Mutating a minibinder against a Deinococcus DUF11 protein

The target is a DUF11 domain-containing protein from Deinococcus.

Target sequence: MAAAQTPASSGTVNKVIKFVLAQDLIKTSTVDGTTTEQVVLGPKTVLPNDILREEVTVTNISGKALNTVYVGIPVPKGTEFSGQATPTNERWKLLYSIDNGKTYAATPTRTVTVTENGKSVTKQVAAPTNTYTNVRWTVATLKKDESLKLSFRVKVK

Starting minibinder: VSDRERTIRELMAGAIPWVLVRDEDGRYWLYYLRADRPDEVRPAPAPSSDEALYEALERIKRER

Modelled complex:
Amino acid sequence: MAAAQTPASSGTVNKVIKFVLAQDLIKTSTVDGTTTEQVVLGPKTVLPNDILREEVTVTNISGKALNTVYVGIPVPKGTEFSGQATPTNERWKLLYSIDNGKTYAATPTRTVTVTENGKSVTKQVAAPTNTYTNVRWTVATLKKDESLKLSFRVKVK
Amino acid sequence: VSDRERTIRELMAGAIPWVLVRDEDGRYWLYYLRADRPDEVRPAPAPSSDEALYEALERIKRER
Repeated sequence: MAAAQTPASSGTVNKVIKFVLAQDLIKTSTVDGTTTEQVVLGPKTVLPNDILREEVTVTNISGKALNTVYVGIPVPKGTEFSGQATPTNERWKLLYSIDNGKTYAATPTRTVTVTENGKSVTKQVAAPTNTYTNVRWTVATLKKDESLKLSFRVKVK
Repeated sequence: VSDRERTIRELMAGAIPWVLVRDEDGRYWLYYLRADRPDEVRPAPAPSSDEALYEALERIKRER
């Protein structure tokens, strides 16, 4: 049995990214009006109304800079989006889907019909965040050996 | 169904986590987490056999 060593020049480079998804429980406590949060890693059981953090860790293992990295994470079945997504900044864009990843927007909208001055008018309004089905980040550049954590929260139904 | 066909359907349904990366040479690499192997990430380099996966994900990326 060979040691798990492969020749460096074999050309078997199938991995550019290391990608890990973790689901952790967020516990809160309030003492004398002060709220603190505690992260419980890898909980064995979850209950309705628990808040979970969906955290993806993406590590560049290619040995060189990567220009564009897309990260797409579904809101798990049996949960609903509960905020705290890693926000857009100069390095990445946060987008959401309400249609199972077919379209994405920073603030997805839905069409509603309202009455204004006695007339039916259709309007685009922000979709309720609990209808989000997917979260996506687009990272402009991931430096050599850089590891990036991106997360959002969900509530267990 | 084959594992490949199931993966494509899951990706197009938005049902599994994925990472798509474009390297400095402009090649795409797809990584995804299958429901039946939740602790494994599968690299999907751009051989001809995986072109449908990349094409499906490229359509998803181009949505406005």

All structures and binding outcomes here are computed predictions rather than measurements.

1. Problem: If W18F/V21A/K61R were made in the starting design, would binding suffer? Solution: No, it is predicted to hold steady. Binder Phe18 keeps the backbone hydrogen bond to target Gly72 but lacks the tryptophan's contacts with Tyr70 and Arg136. Binder Ala21 no longer reaches target Ile17 and Val69, and binder Arg61 leaves Tyr70. Binder Val19 picks up target Ile17 and Val58, perhaps compensating. The starting design stays.

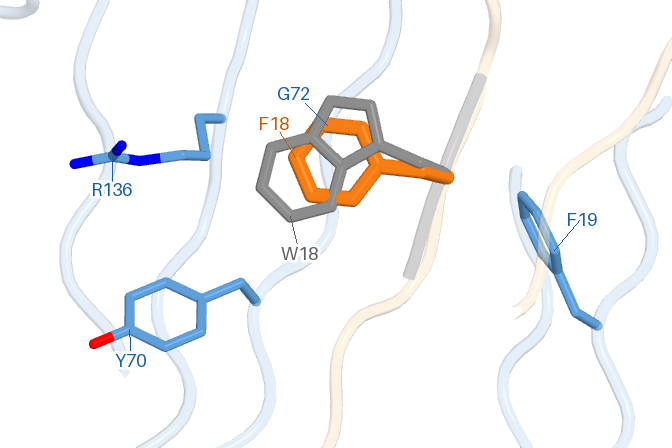
W18F beside target Phe19, Tyr70, Gly72 and Arg136, with the old side chain gray, the new one orange and target residues blue. Each close-up shows one of several predicted models, with close polar atoms joined by dashes; the discussion ignores those that don't recur across predictions.

2. Problem: Is binding gained or reduced with R6Q/E24P/K61R? Solution: Neither; predicted binding is about unchanged. The pose shifts, and binder Pro24 touches target Leu66 as well as Lys64, while binder Arg61 again gives up target Tyr70. Binder position 6 has no lasting contact before or after. The small gains and losses may cancel, and none of the mutations is kept.

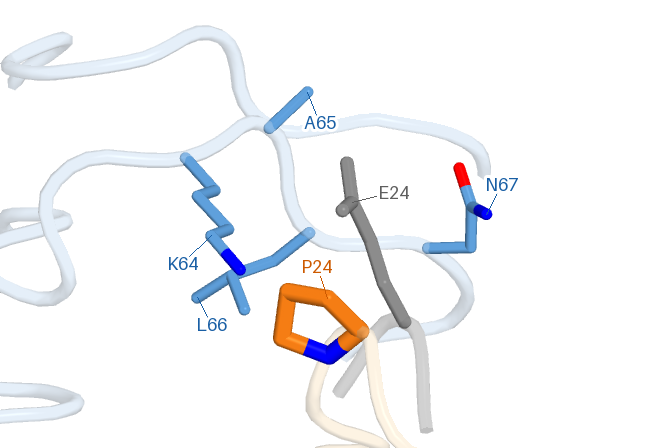
E24P beside target Lys64, Ala65, Leu66 and Asn67.

3. Problem: Is W18F/W29L favourable or unfavourable for binding? Solution: Favourable, by a large predicted margin. Both side chains actually touch less: binder Phe18 loses target Tyr70 and Arg136, and binder Leu29 only grazes target Asn14 and Val16, where tryptophan rested on these and Val13. However, the binder settles into a new pose, with its Glu5 meeting target Thr45 and Leu47. Removing bulk may permit this, though neither mutation is tested alone. This candidate becomes the best design so far.

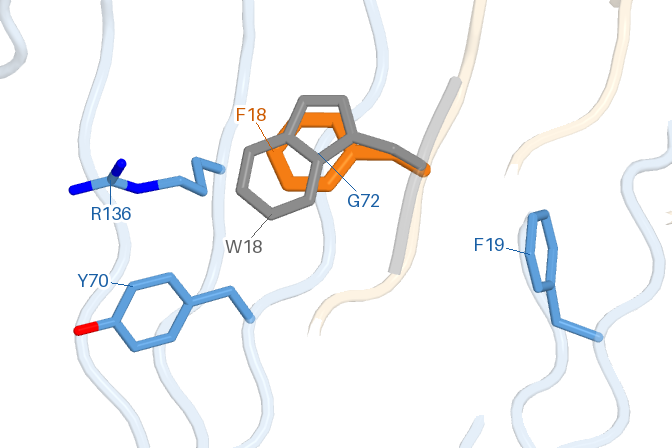
W18F beside target Phe19, Tyr70, Gly72 and Arg136.

4. Problem: If this new design carried R6Y/V21L, would its binding get stronger? Solution: No, it is expected to stay about the same. Binder Tyr6 keeps the loop's backbone bond to target Val46, trading arginine's hydrogen bond to Lys157 for contact with Pro48 and Val156. On the binder's first strand, Leu21 adds target Val16 and Leu66. Both positions seem to accept hydrophobic bulk, but neither mutation is kept.

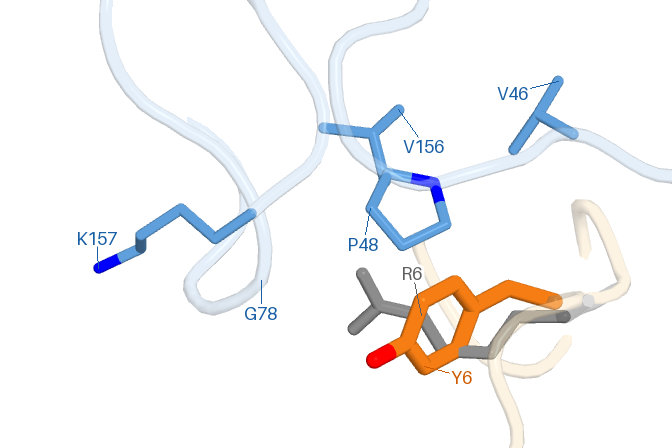
R6Y beside target Val46, Pro48, Val156 and Lys157.

5. Problem: Were the binder to carry R6V/L11S/A15V, how would it fare relative to the best design so far? Solution: Far worse, according to the prediction. Leu11, in the binder's first helix, lies against target Gly78, Thr79 and Val156; small, polar serine sits by Pro76 and Lys77 instead. Binder Val6 loses the hydrogen bonds to target Val46 and Lys157, while binder Val15 retains target Pro74. A loosened N-terminal segment is a plausible cause, and the candidate is dropped.

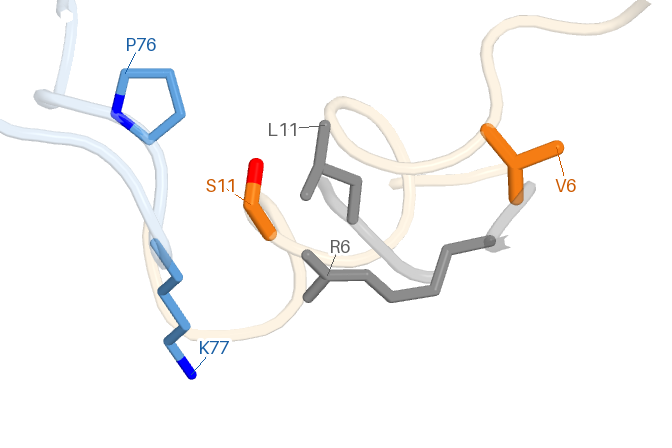
L11S and R6V with target Pro76 and Lys77, the old binder overlaid on the new pose.

6. Problem: After M12N/R22V/E24P, does the binder bind more or less avidly? Solution: Apparently neither; modelled binding looks unchanged. Binder Asn12 exchanges methionine's packing against target Gln23, Glu54 and Pro76 for a hydrogen bond to Gln23. Binder Val22 gains a backbone bond to target Thr68, and binder Pro24 just brushes target Asn67. Added hydrogen bonding may offset lost packing. Nothing is carried forward.

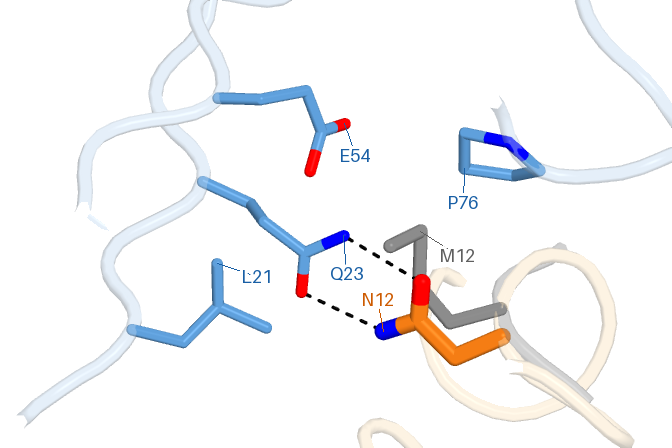
M12N beside target Leu21, Gln23, Glu54 and Pro76.

7. Problem: If E5Y/R6I/T7H were made, would binding suffer? Solution: No, the prediction holds steady. Binder Tyr5 still lies on target Thr45 and Leu47, without glutamate's hydrogen bond, and binder His7 also leans on Thr45. Binder Ile6 preserves the backbone bond to target Val46 and touches Pro48. This loop appears to tolerate quite different side chains. The best design so far stands.

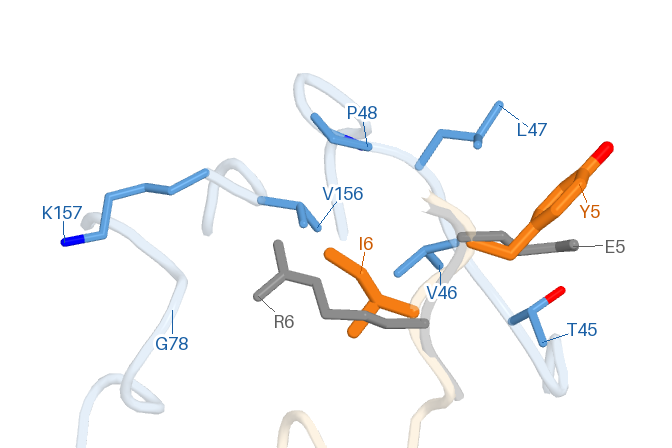
R6I and E5Y beside target Thr45, Val46, Leu47 and Pro48.

8. Problem: Is binding gained or reduced with R6G/L20E? Solution: Predicted binding is greatly reduced. Binder Gly6 loses the bond to target Lys157, and binder Leu11 slips off target Val156. Yet the backbone bonds to target Val46 and Tyr70 survive, so the contacts explain the drop only partly. Glycine may make the loop too flexible, or charged glutamate may suit the Tyr70 ring less well than leucine does. Both mutations are discarded.

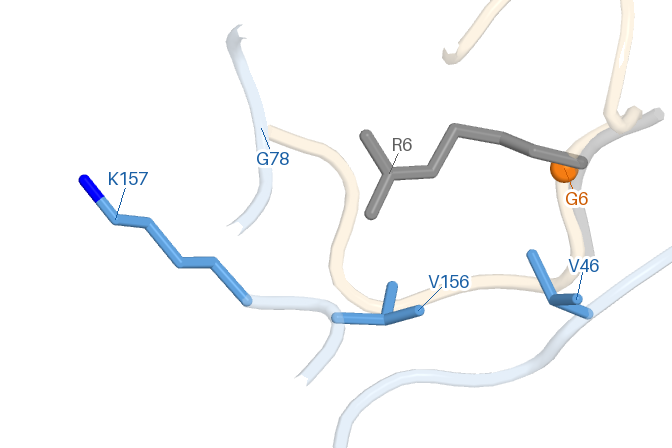
R6G beside target Val46, Gly78, Val156 and Lys157.

9. Problem: Is A15E/L29W/L33K favourable or unfavourable for binding? Solution: Strongly unfavourable in the prediction. Binder Trp29 again presses on target Asn14 and Val16, the pose shifts, and binder Glu5 leaves target Thr45 and Leu47. This reverses changes seen in candidate 3, suggesting that the smaller residue at 29 matters. However, binder Glu15 also nearly loses target Pro74, and binder Lys33 brings charge beside target Phe19 and Leu21. The candidate is set aside.

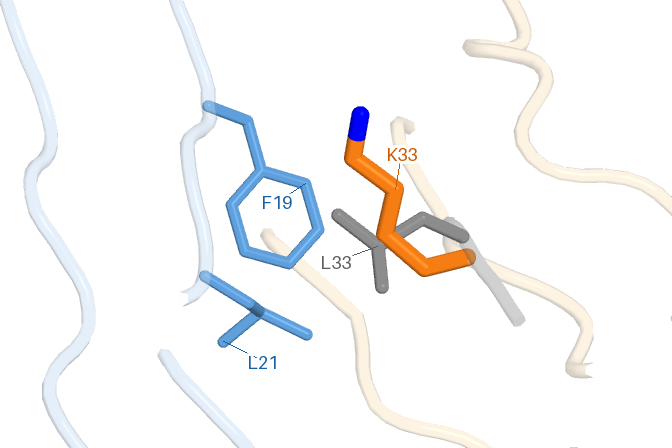
L33K beside target Phe19 and Leu21.

10. Problem: If the binder carried I8Y/P17R/R22Q, would its binding get stronger? Solution: No, it is predicted to weaken sharply. Binder Tyr8 keeps target Gln23 but loses Pro43, Leu52 and the backbone bond to Lys44, perhaps because its ring fits poorly. Binder Arg17 replaces a rigid proline with a flexible, charged chain beside nonpolar target Leu21, Ile73 and Pro74. New hydrogen bonds from binder Gln22 to target Asn67 and Thr68 do not rescue the candidate.

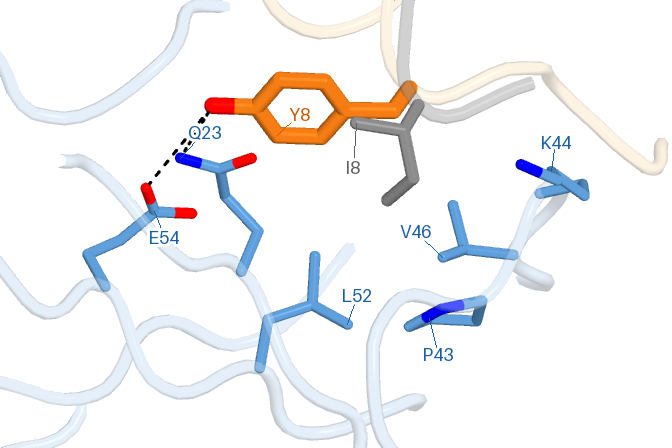
I8Y beside target Gln23, Pro43, Lys44 and Leu52.

11. Problem: With R4Y/P17R/F18E, how would the binder fare relative to the best design so far? Solution: It is expected to fare much worse. Binder Arg17 forms a salt bridge with target Glu54 but leaves Pro74. Binder Glu18 keeps the backbone bond to target Gly72 without the ring's packing, while binder Tyr4 settles on target Pro48. Two large losses now share P17R, which makes it suspect, though losing the aromatic ring could also matter. None is kept.

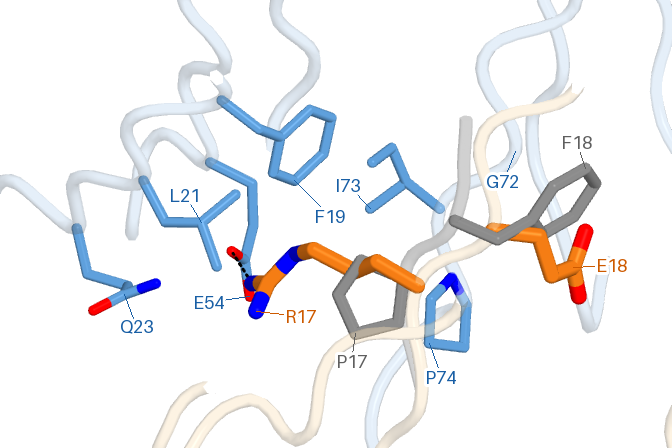
P17R and F18E beside target Leu21, Glu54, Gly72, Ile73 and Pro74.

12. Problem: After L11A/D23A, does the binder bind more or less avidly? Solution: Far less avidly, the prediction suggests. Binder Ala11 scarcely reaches target Gly78 and Thr79 and loses Val156, and binder Pro17 comes off target Pro74. Binder Asp23 has only a glancing contact with target Val16 to lose, so shortening the leucine is the likelier cause. The candidate is dropped.

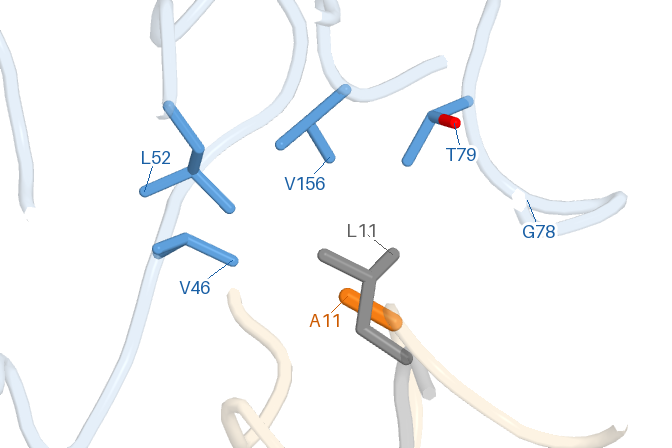
L11A beside target Val46, Gly78, Thr79 and Val156.

13. Problem: If R6Y/L11N were made, would binding suffer? Solution: Yes, it is predicted to suffer. Binder Asn11 leaves the leucine's site for target Pro76 and a backbone bond to Lys77. Binder Tyr6 and Ile8 lose their backbone bonds to target Val46 and Lys44. Because R6Y is tolerated in candidate 4, the polar residue at 11 seems the more probable source of trouble. Neither mutation is retained.

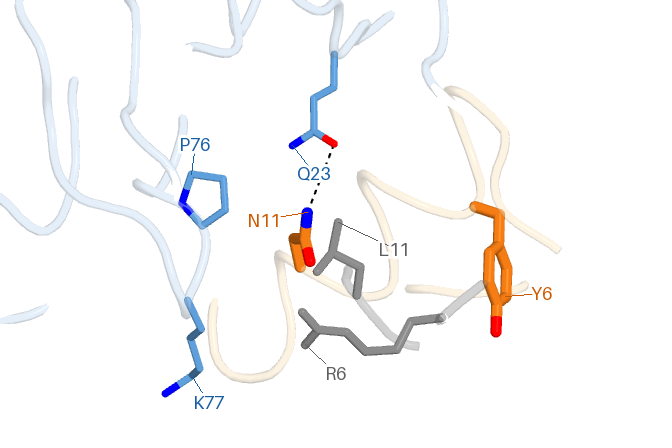
R6Y and L11N with target Gln23, Pro76 and Lys77, the old binder overlaid on the new pose.

14. Problem: Is binding gained or reduced with E5R/I8P/Y54A? Solution: Reduced, as modelled. Binder Arg5 lacks the hydrogen bond to target Thr45. Binder Pro8 swaps a backbone bond with target Lys44 for one with Gln23, and loses packing against Pro43 and Leu52. In the binder's second helix, Ala54 still meets target Gly101 and Lys102 but falls short of Asn100. Any of these losses could contribute, and the candidate is set aside.

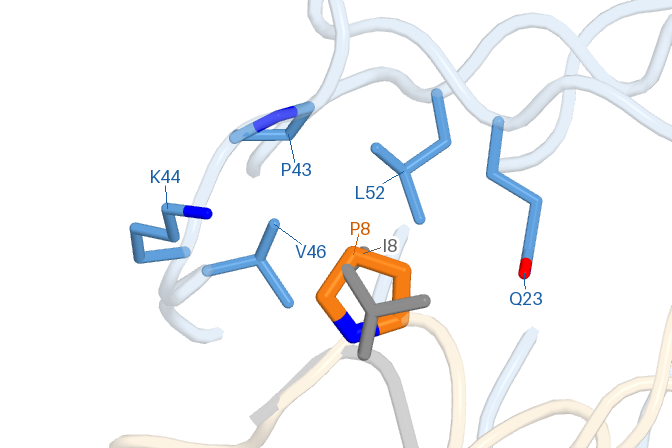
I8P beside target Gln23, Pro43, Lys44 and Leu52.

15. Problem: Is I8P/A13E/D39V favourable or unfavourable for binding? Solution: Favourable; predicted binding improves. Binder Pro8 again bonds through its backbone to target Gln23, and binder Glu13 makes no stable contact. Binder Val39 rests on target Phe19, which aspartate did not engage. That hydrophobic pairing is a reasonable explanation, though it is not isolated. Since I8P appears in both a loss and a gain, its companions evidently matter. All three mutations enter the best design so far.

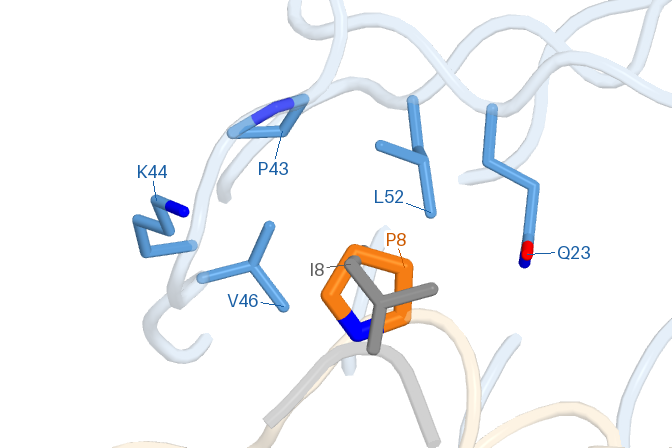
I8P beside target Gln23, Pro43, Val46 and Leu52.

16. Problem: If the binder also carried A15L/L33K/E51R, would its binding get stronger? Solution: Yes, it is predicted to strengthen. Binder Leu15 extends beyond alanine's contact with target Pro74 to Pro76 and Lys77, and binder Met12 and Glu13 gain contacts along the same stretch. Binder Lys33 keeps target Phe19 but loses Leu21; binder position 51 still only skims target Lys102. Better coverage of the prolines may explain the gain, and L33K, also present in candidate 9, is not always an obstacle. All three are carried forward.

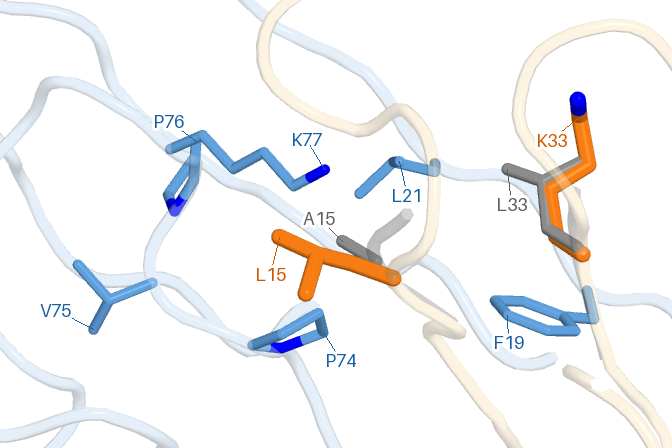
A15L and L33K beside target Phe19, Leu21, Pro74, Pro76 and Lys77.

17. Problem: Were the binder to carry R4M/V19A, how would it fare relative to the best design so far? Solution: About on par, by prediction. Binder position 4 remains at the fringe of target Val46, Leu47 and Pro48. Binder Ala19 keeps target Phe19 but loses Ile17 and Val71, while binder Tyr31 replaces binder Lys33 against Phe19. The contacts do not show why the lost packing costs so little. Neither mutation is adopted.

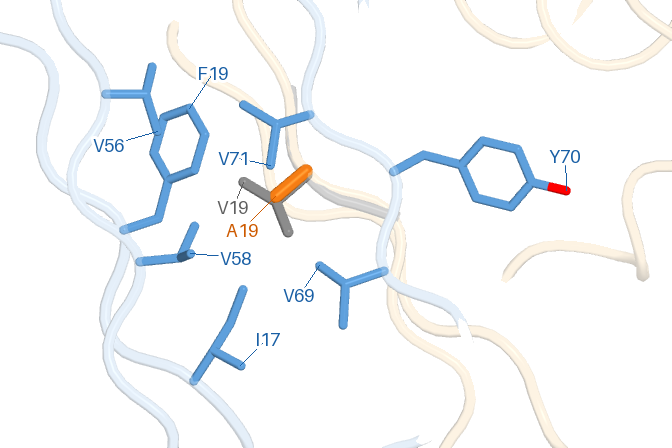
V19A beside target Ile17, Phe19 and Val71.

The best design overall is candidate 16, which carries I8P/A13E/A15L/W18F/W29L/L33K/D39V/E51R. It is predicted to bind far better than the starting design, and its interface is modelled with confidence.

Final sequence: VSDRERTPRELMEGLIPFVLVRDEDGRYLLYYKRADRPVEVRPAPAPSSDRALYEALERIKRER

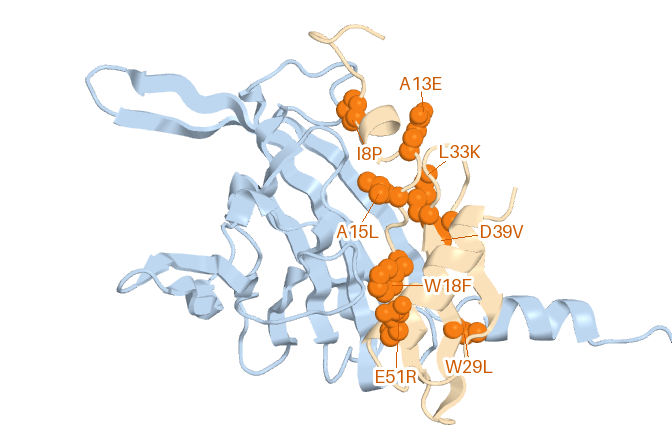
The whole final complex, with the target pale blue, the binder pale orange and side chains that differ from the start as orange spheres.

The predictions favour a binder whose first strand pairs with the target's, through backbone bonds from binder positions 18, 20 and 22 to target Gly72, Tyr70 and Thr68. Phenylalanine at 18 and leucine at 20 suit this strand, while 19, 21 and 22 tolerate some variation. Binder Tyr31 adds hydrogen bonds to the backbone of target Asn14 and Val16, binder Asp50 forms a salt bridge with target Arg136, and binder Tyr54 covers target Asn100 to Lys102.

Around that strand, the predictions favour medium-sized hydrophobic side chains on the binder: leucine at 15 against target Pro74 and Pro76, valine at 39 against target Phe19, and leucine rather than tryptophan at 29. The binder's N-terminal loop can vary, and the favoured designs keep its backbone bond from position 6 to target Val46. Binder Leu11 seems worth preserving, since every candidate replacing it fares worse, although its remaining contact in the final design is a backbone bond to target Lys77.

The disfavoured candidates suggest avoiding small or polar residues at binder position 11, arginine at 17, tyrosine at 8, glycine at 6, and glutamate at 15, 18 or 20. Each preference is an inference from mutations made in combination.